Engineer: The target is a thioesterase superfamily protein from Nostocales.

Target sequence: MNFELVSLQLQVRPNDLDSFGHVNNATVLEYLETGRWHWLKQHNLQGKQKILPVVARIEVNYRKEIILENVMIHTKLESDKKASNYQANFWQSIEIIKEGNPLVAVEARIKLVFIDSTKRTLRTLQEFLEGANDNTLTT

Starting nanobody, numbered sequentially along its chain: QLQLVESGGGLVQAGGSLRLSCTASGSVYREGWFRQGPGKEREFVAVIYVSNGKTYYVDSVKGRFTISRDNAKNTLYLQMNSLKSEDTAVYYCAARTYGPDYREYWGKGTRVTVSS

Predicted structure:
């Protein structure tokens, strides 16, 4: 299955803002996570399964402040090593729109690993993808 | 190296229409149009996101300009209707790539002249 870049529009809520009217750095990580969940959903990889994706590393560049506005979250799986690899690397960005003009506010790379929830052992990306696609066993 | 090739510029009377095209040589996640009028700074016109088709426009062109994309031909369009003399500019196609070398790429531009 070929995995496409997925984009999600999200409206910043007043509760997401700090006392200076900006989305703080920790809340940005929550937006990135929402983008990855949306990516999984769009590829039918949201399912009940024993292999869980776990964040192992986050690299984030904060380029512009985000205020009460709409943002666009972009998520792309870097695919070169996924069949033989115990990790998945996502590229992500968050763009803001200023008078229609898209500006990059955040750019990130996220490394995921996959853990068997019962045995607590490392599993491959391919094992995760195969388990997620077996949705007929969740009911 | 991403290449962007614009076409469709020309001379048109006020109230008229013109359609700009831009063909990209590779994969992008958003594409858009910018313009630079005589003696002015380059300004945003319109953008489309490739994966979800969401569009944004500068207020001065809303209702008159339509951005669209033919994903099979990897070609971006700008349909410009109800043109005004203020729309006279060089129009540039722009695109954003992803991955470790996150970059903005620009075409060479196509001139649009609106006569009153």
């Amino acid at each position: 299955m070929n995995f496409e870049l997925v984009s999600l529009q999200l409206q910043v809520r007043p509760n997401d803002l700090d006392s200076f009217g900006h989305v703080n750095n920790a809340t940005v990580l929550e937006y990135l996570e929402t983008g990855r969940w949306h990516w999984l959903k769009q590829h039918n990889l949201q399912g009940k399964q024993k292999i869980l994706p776990v964040v192992a590393r986050i690299e984030v560049n904060y380029r512009k402040e985000i205020i009460l506005e709409n943002v666009m979250i972009h998520t792309k799986l870097e695919s070169d090593k996924k069949a033989s690899n115990y990790q998945a690397n996502f590229w992500q960005s968050i763009e803001i729109i200023k008078e229609g003009n898209p500006l990059v506010a955040v750019e990130a790379r996220i490394k995921l690993v996959f853990i068997d929830s019962t045995k607590r052992t490392l599993r491959t990306l391919q094992e995760f993808l195969e388990g997620a696609n077996d949705n007929t066993l969740t009911t | 190296q991403l290449q962007l090739v614009e076409s469709g510029g020309g001379l048109v009377q006020a109230g008229g229409s013109l359609r700009l095209s831009c063909t990209a040589s590779g994969s992008v996640y958003r594409e858009g149009w910018f313009r630079q009028g005589p003696g002015k700074e380059r300004e945003f016109v319109a953008v489309i996101y490739v994966s979800n088709g969401k569009t944004y426009y500068v207020d001065s062109v809303k209702g008159r300009f339509t951005i669209s994309r033919d994903n099979a031909k990897n070609t971006l369009y700008l349909q410009m209707n109800s043109l005004k003399s203020e729309d006279t500019a060089v129009y540039y196609c722009a695109a954003r790539t992803y991955g470790p070398d996150y970059r903005e790429y620009w075409g060479k531009g196509t001139r649009v002249t609106v006569s009153s």

Analyst: Every structure and binding effect we discuss is computed rather than measured.

Engineer: With the starting nanobody as the reference, should I prioritize R30K when choosing which binders to make?

Analyst: There is no particular reason to; predicted binding is about the same, so the reference stays. R30, in the binder's CDR1 loop, forms a salt bridge with target E95 and rests against target P102. Lysine keeps the charge and the bridge, and hydrogen bonds to the P102 backbone. Nearby contacts shift without a net benefit.

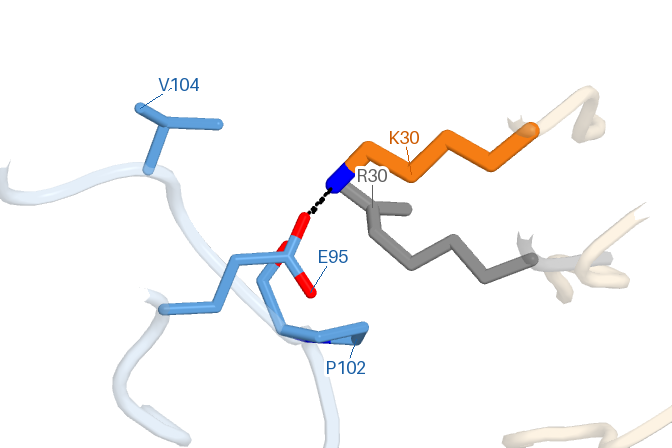
R30K is shown with target E95, P102 and V104, with the old side chain gray, the new one orange and target residues blue. Each close-up shows one of several predicted models, with close polar atoms joined by dashes; a bond that most other predictions lack is treated as absent in the text.

Engineer: Predict the consequence of R30I for target engagement.

Analyst: Probably weaker engagement. Isoleucine is branched and uncharged, so it cannot replace the salt bridge to target E95. That is a likely cause, though the variant's placement is too uncertain to show its contacts.

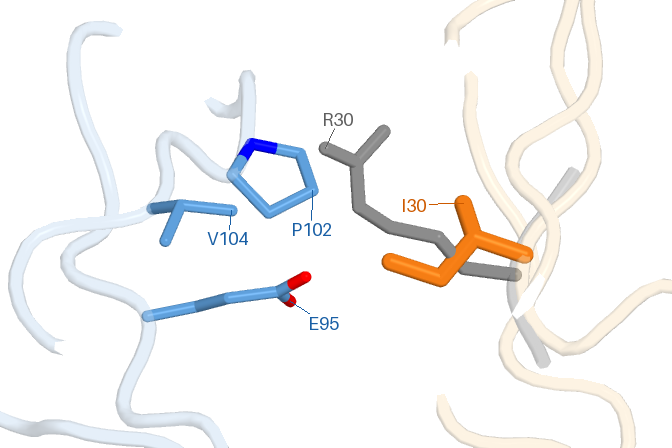
R30I is shown with target E95, P102 and V104.

Engineer: Does Y29R make the association less stable?

Analyst: Yes, it is predicted to. Binder Y29, also in CDR1, lies against target L5, H74 and W91 and hydrogen bonds to E95. The arginine variant has no reliable pose. I infer that a flexible, charged chain covers this partly aromatic patch less well than a ring.

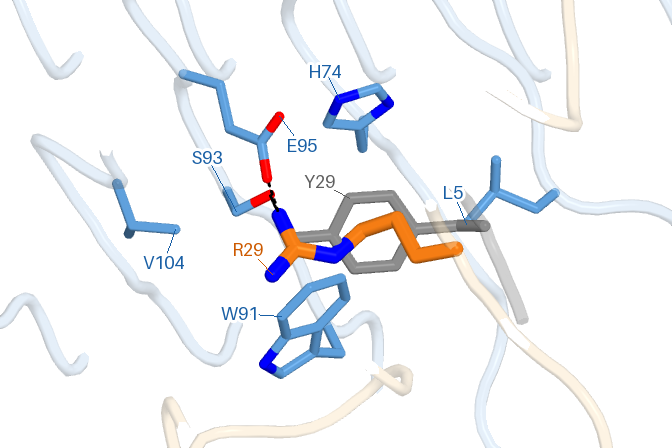
Y29R appears among target L5, H74, W91, S93, E95 and V104.

Engineer: Say whether Y56L raises binding.

Analyst: It doesn't; it lowers predicted binding. Y56, at the far end of the binder's CDR2, hydrogen bonds to target Q9 and leans on target I97. Leucine is hydrophobic but has neither the reach nor the hydroxyl, which may explain the loss. Where it would sit is unclear.

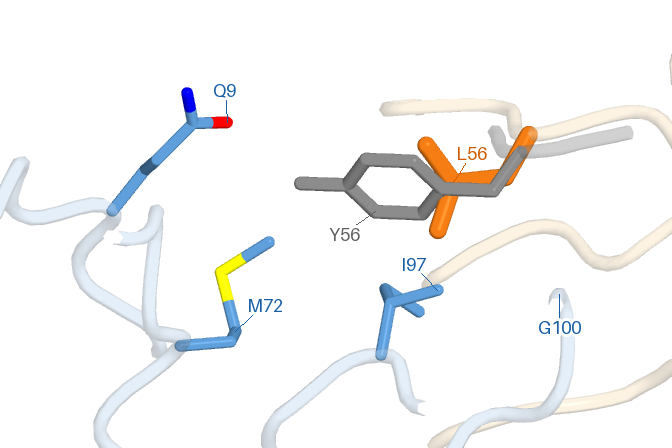
Y56L is drawn with target Q9, M72, I97 and G100.

Engineer: Should I prioritize R30S?

Analyst: No, deprioritize it; computed binding falls, and the binder's position becomes uncertain. Serine is polar, but short and neutral. Together with isoleucine and lysine, it suggests that this position needs a long, positive side chain to pair with target E95.

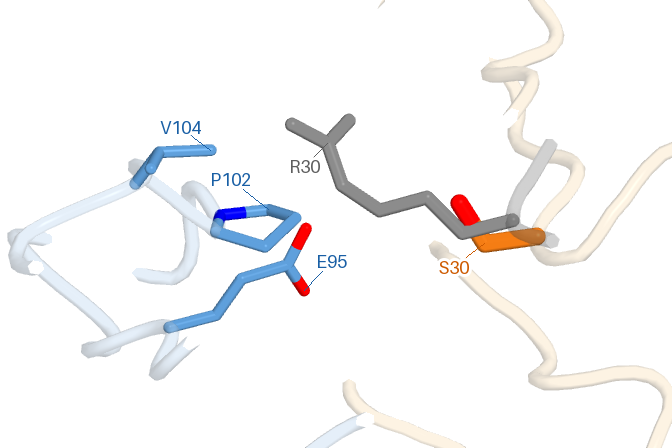
R30S is shown beside target E95, P102 and V104.

Engineer: What would K54F do to target engagement?

Analyst: Probably much stronger engagement, and this variant becomes the reference. In CDR2, binder K54 touches target M72, whereas phenylalanine covers both M72 and Q9 on the target's strands. Binder S51 also settles against target V6 and S7, and binder N52 gains a hydrogen bond to the S7 backbone, although binder F34 loses touch with target N101. The flat ring plausibly helps seat the whole loop.

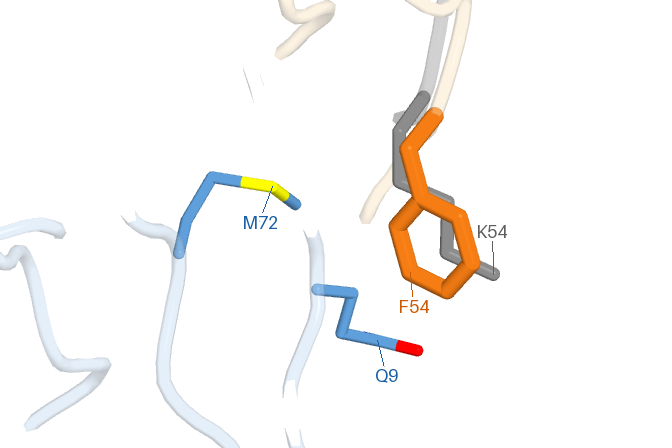
K54F is shown with target Q9 and M72.

Engineer: With K54F carried forward, does Y29S make the association less stable?

Analyst: Yes, far less stable in the prediction. Serine retains a hydroxyl, but lacks the ring that meets target L5, H74 and W91 and carries that hydroxyl out to E95. No dependable arrangement emerges, so blaming the missing ring is an inference.

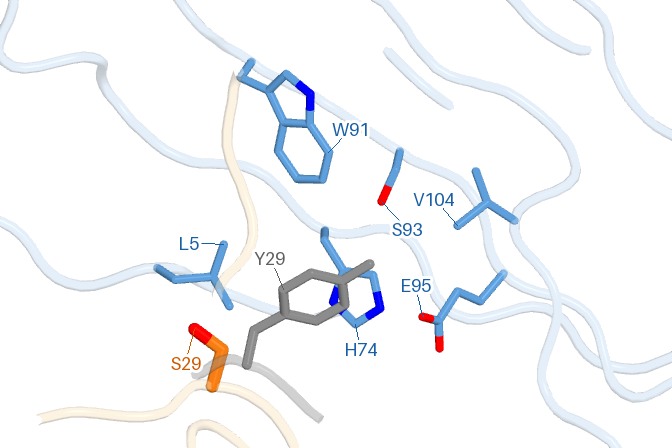
Y29S appears among target L5, H74, W91, S93, E95 and V104.

Engineer: Say whether Y56R raises binding.

Analyst: It doesn't; modelled binding drops sharply, with no clear docking position. Arginine can donate hydrogen bonds, but may be unable to meet target Q9 while covering I97 as tyrosine does. With leucine also worse, this site seems to favor a ring and a polar tip together.

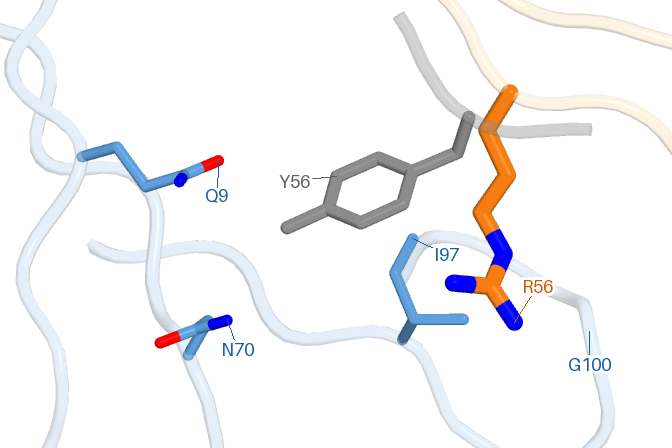
Y56R is drawn with target Q9, N70, I97 and G100.

Engineer: Is Y49R one to prioritize?

Analyst: No; expected binding falls a long way. Y49, near the start of the binder's CDR2, sits against target M72 and H74 and hydrogen bonds to E95. Arginine could in principle pair with that glutamate, but the variant cannot be placed reliably. Added charge apparently does not compensate for the ring's fit.

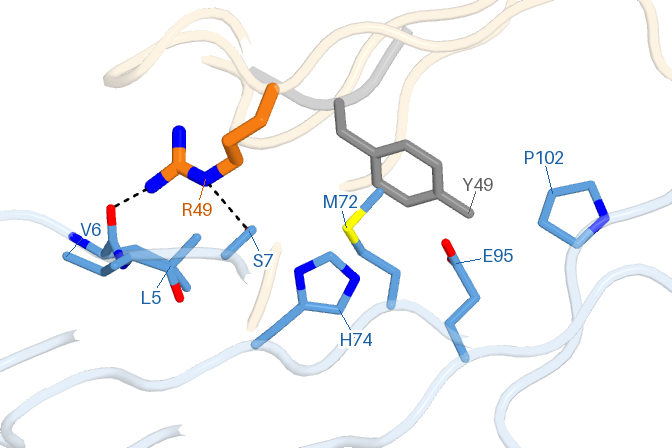
Y49R is shown with target L5, V6, S7, M72, H74, E95 and P102.

Engineer: Predict the consequence of R30K now that the reference has F54.

Analyst: Probably much weaker engagement. Binder R30 still bridges to target E95 and touches P102, but this time the lysine variant has no trustworthy pose. The contacts do not explain the difference. A swap that is neutral in one background can be costly in another.

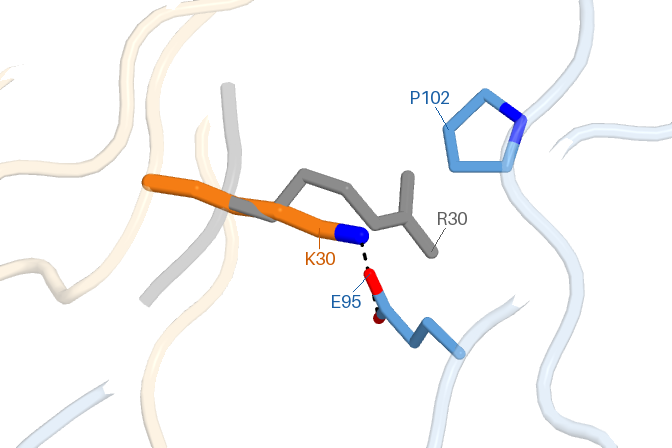
R30K is shown beside target E95 and P102.

Engineer: Does R30Y make the association less stable?

Analyst: Yes, the computed association is much less stable. Tyrosine offers bulk and a hydroxyl, but no positive charge for target E95. Its contacts remain unresolved, though the result fits a preference for arginine's broad, charged tip.

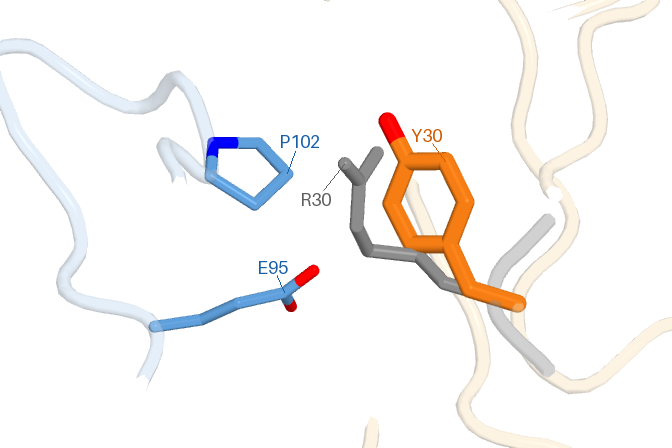
R30Y is drawn with target E95 and P102.

Engineer: Say whether F54R raises binding.

Analyst: It doesn't; it greatly lowers predicted binding and leaves the pose in doubt. The ring over target Q9 and M72 gives way to a flexible, positive chain, much like the earlier lysine. Both comparisons suggest that this spot prefers a flat, nonpolar face.

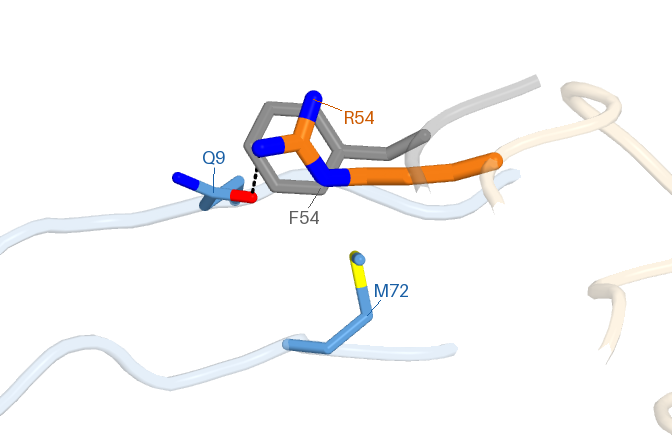
F54R appears with target Q9 and M72.

Engineer: Should I put S51L among the binders to make?

Analyst: No, deprioritize it; predicted binding falls steeply. S51, in the binder's CDR2, fits against target V6 and S7 and hydrogen bonds to the S7 backbone. Leucine has no hydroxyl and may be too bulky for so close an approach, although there is no firm pose to confirm crowding.

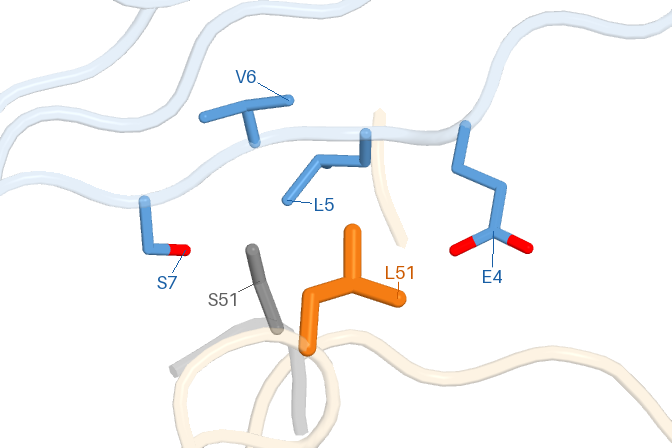
S51L is laid onto the earlier design's pose, with target E4, L5, V6 and S7.

Engineer: What do you predict for engagement with Y102A?

Analyst: Probably much stronger engagement, making K54F+Y102A the reference. Y102, in the binder's CDR3, touches target W91. Alanine still touches it in this model, and the backbone of binder G99 gains a hydrogen bond to W91. Removing the large ring may let the loop settle more favorably against the tryptophan.

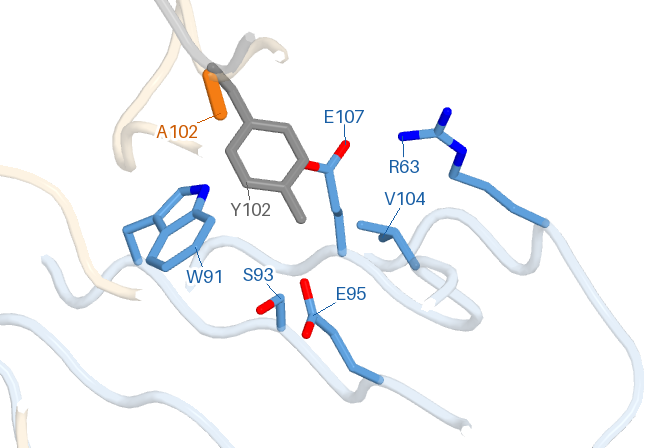
Y102A is shown with target R63, W91, S93, E95, V104 and E107.

Engineer: On that reference, does Y29K make the association less stable?

Analyst: Yes, it is expected to be far less stable. Lysine stays against target L5 and H74, hydrogen bonds to S93 and forms a salt bridge with E95. However, it loses tyrosine's contact with target W91, and binder Y98 loses its own, while binder P100 gains one. As with arginine and serine here, a polar side chain seems a poor substitute for aromatic packing.

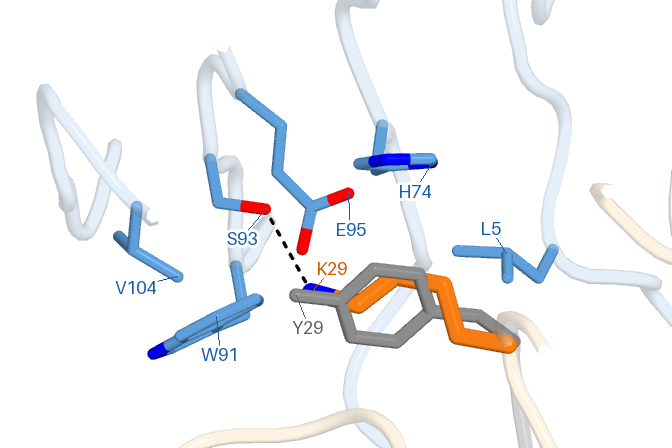
Y29K appears among target L5, H74, W91, S93, E95 and V104.

Engineer: Say whether E31Q raises binding.

Analyst: It does in the prediction, and the mutation joins the reference. Binder position 31 follows R30, but neither glutamate nor glutamine there keeps a lasting contact with the target. Elsewhere, binder F44 loses touch with target P102, so the contacts do not explain the gain. Removing a negative charge might leave R30 freer to pair with target E95, but that is conjecture.

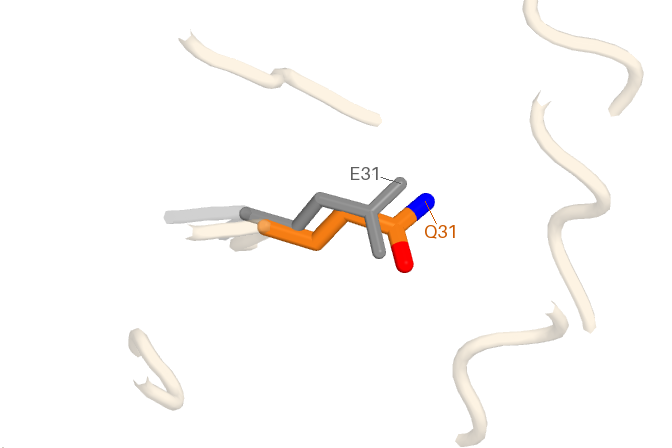
E31Q is shown with no target residue close enough to draw.

Engineer: Should I prioritize adding N52D to K54F+Y102A+E31Q?

Analyst: No; modelled binding falls greatly. N52, in the binder's CDR2, hydrogen bonds to the backbone of target S7, while aspartate only grazes S7, Q9 and M72. Binder S51 loses its packing against target V6 and S7, and binder F54 parts from M72. Binder F44 and A102 pick up contacts with target P102 and W91, respectively, without making up for it. Replacing a hydrogen bond donor with a negative charge probably unsettles the loop.

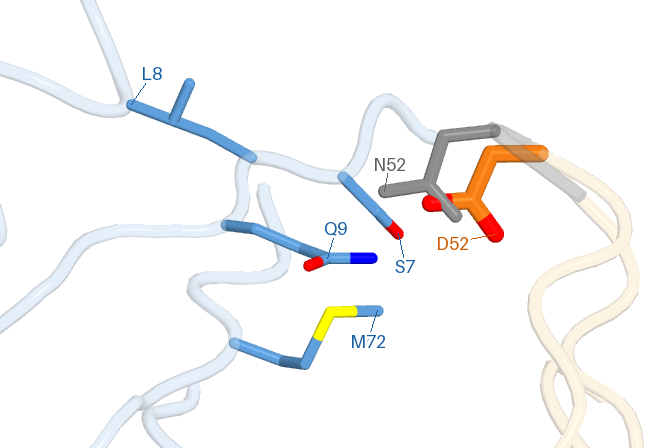
N52D is drawn with target S7, L8, Q9 and M72.

Engineer: Predict the consequence of N52H for target engagement.

Analyst: Probably weaker engagement, so the reference stands. Histidine rests against target S7 but does not keep asparagine's bond to its backbone. Binder S51 also loses its bond there and its packing against target V6 and S7, though binder A102 gains contact with target W91. The larger ring may disturb the loop's close fit along the strand.

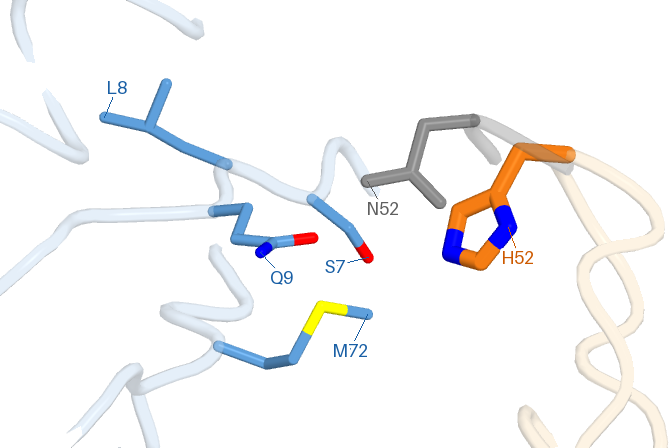
N52H is shown with target S7, L8, Q9 and M72.

Engineer: Which design is best overall?

Analyst: The one carrying E31Q+K54F+Y102A. It is predicted to bind far better than the start, and its interface is modelled with confidence.

Its sequence is: QLQLVESGGGLVQAGGSLRLSCTASGSVYRQGWFRQGPGKEREFVAVIYVSNGFTYYVDSVKGRFTISRDNAKNTLYLQMNSLKSEDTAVYYCAARTYGPDAREYWGKGTRVTVSS

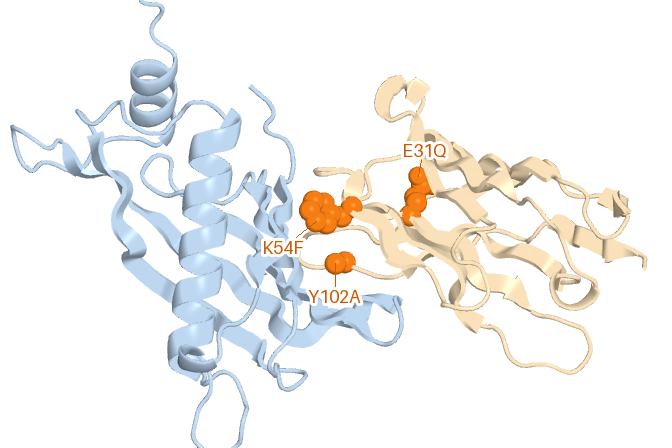
The whole final complex shows the target in pale blue and the binder in pale orange, with the side chains changed by E31Q+K54F+Y102A as orange spheres.

Engineer: What does this target want from a binder?

Analyst: The predictions favor aromatic side chains laid across its strands, with well-placed polar partners. Target E95 takes a salt bridge from binder R30 and hydrogen bonds from binder Y29 and Y49, whose rings together cover target L5, M72, H74 and W91. Binder F54 supplies a nonpolar face for target Q9 and M72, and binder Y56 combines a bond to Q9 with packing against target I97.

Along the backbone of target S7, they favor compact, neutral hydrogen bonders, the binder's S51 and N52. Near target W91, alanine is preferred to tyrosine at binder position 102, perhaps because it lets the G99 backbone bond. Glutamine is preferred to glutamate at binder position 31, for reasons the contacts leave open.

On the binder, the predictions argue against trading the rings at 29, 49, 54 or 56 for positive chains, shrinking 29 or 56, adding bulk at 51 or 52, or placing an acid at 52. They also favor keeping R30, since even lysine is costly once F54 is present.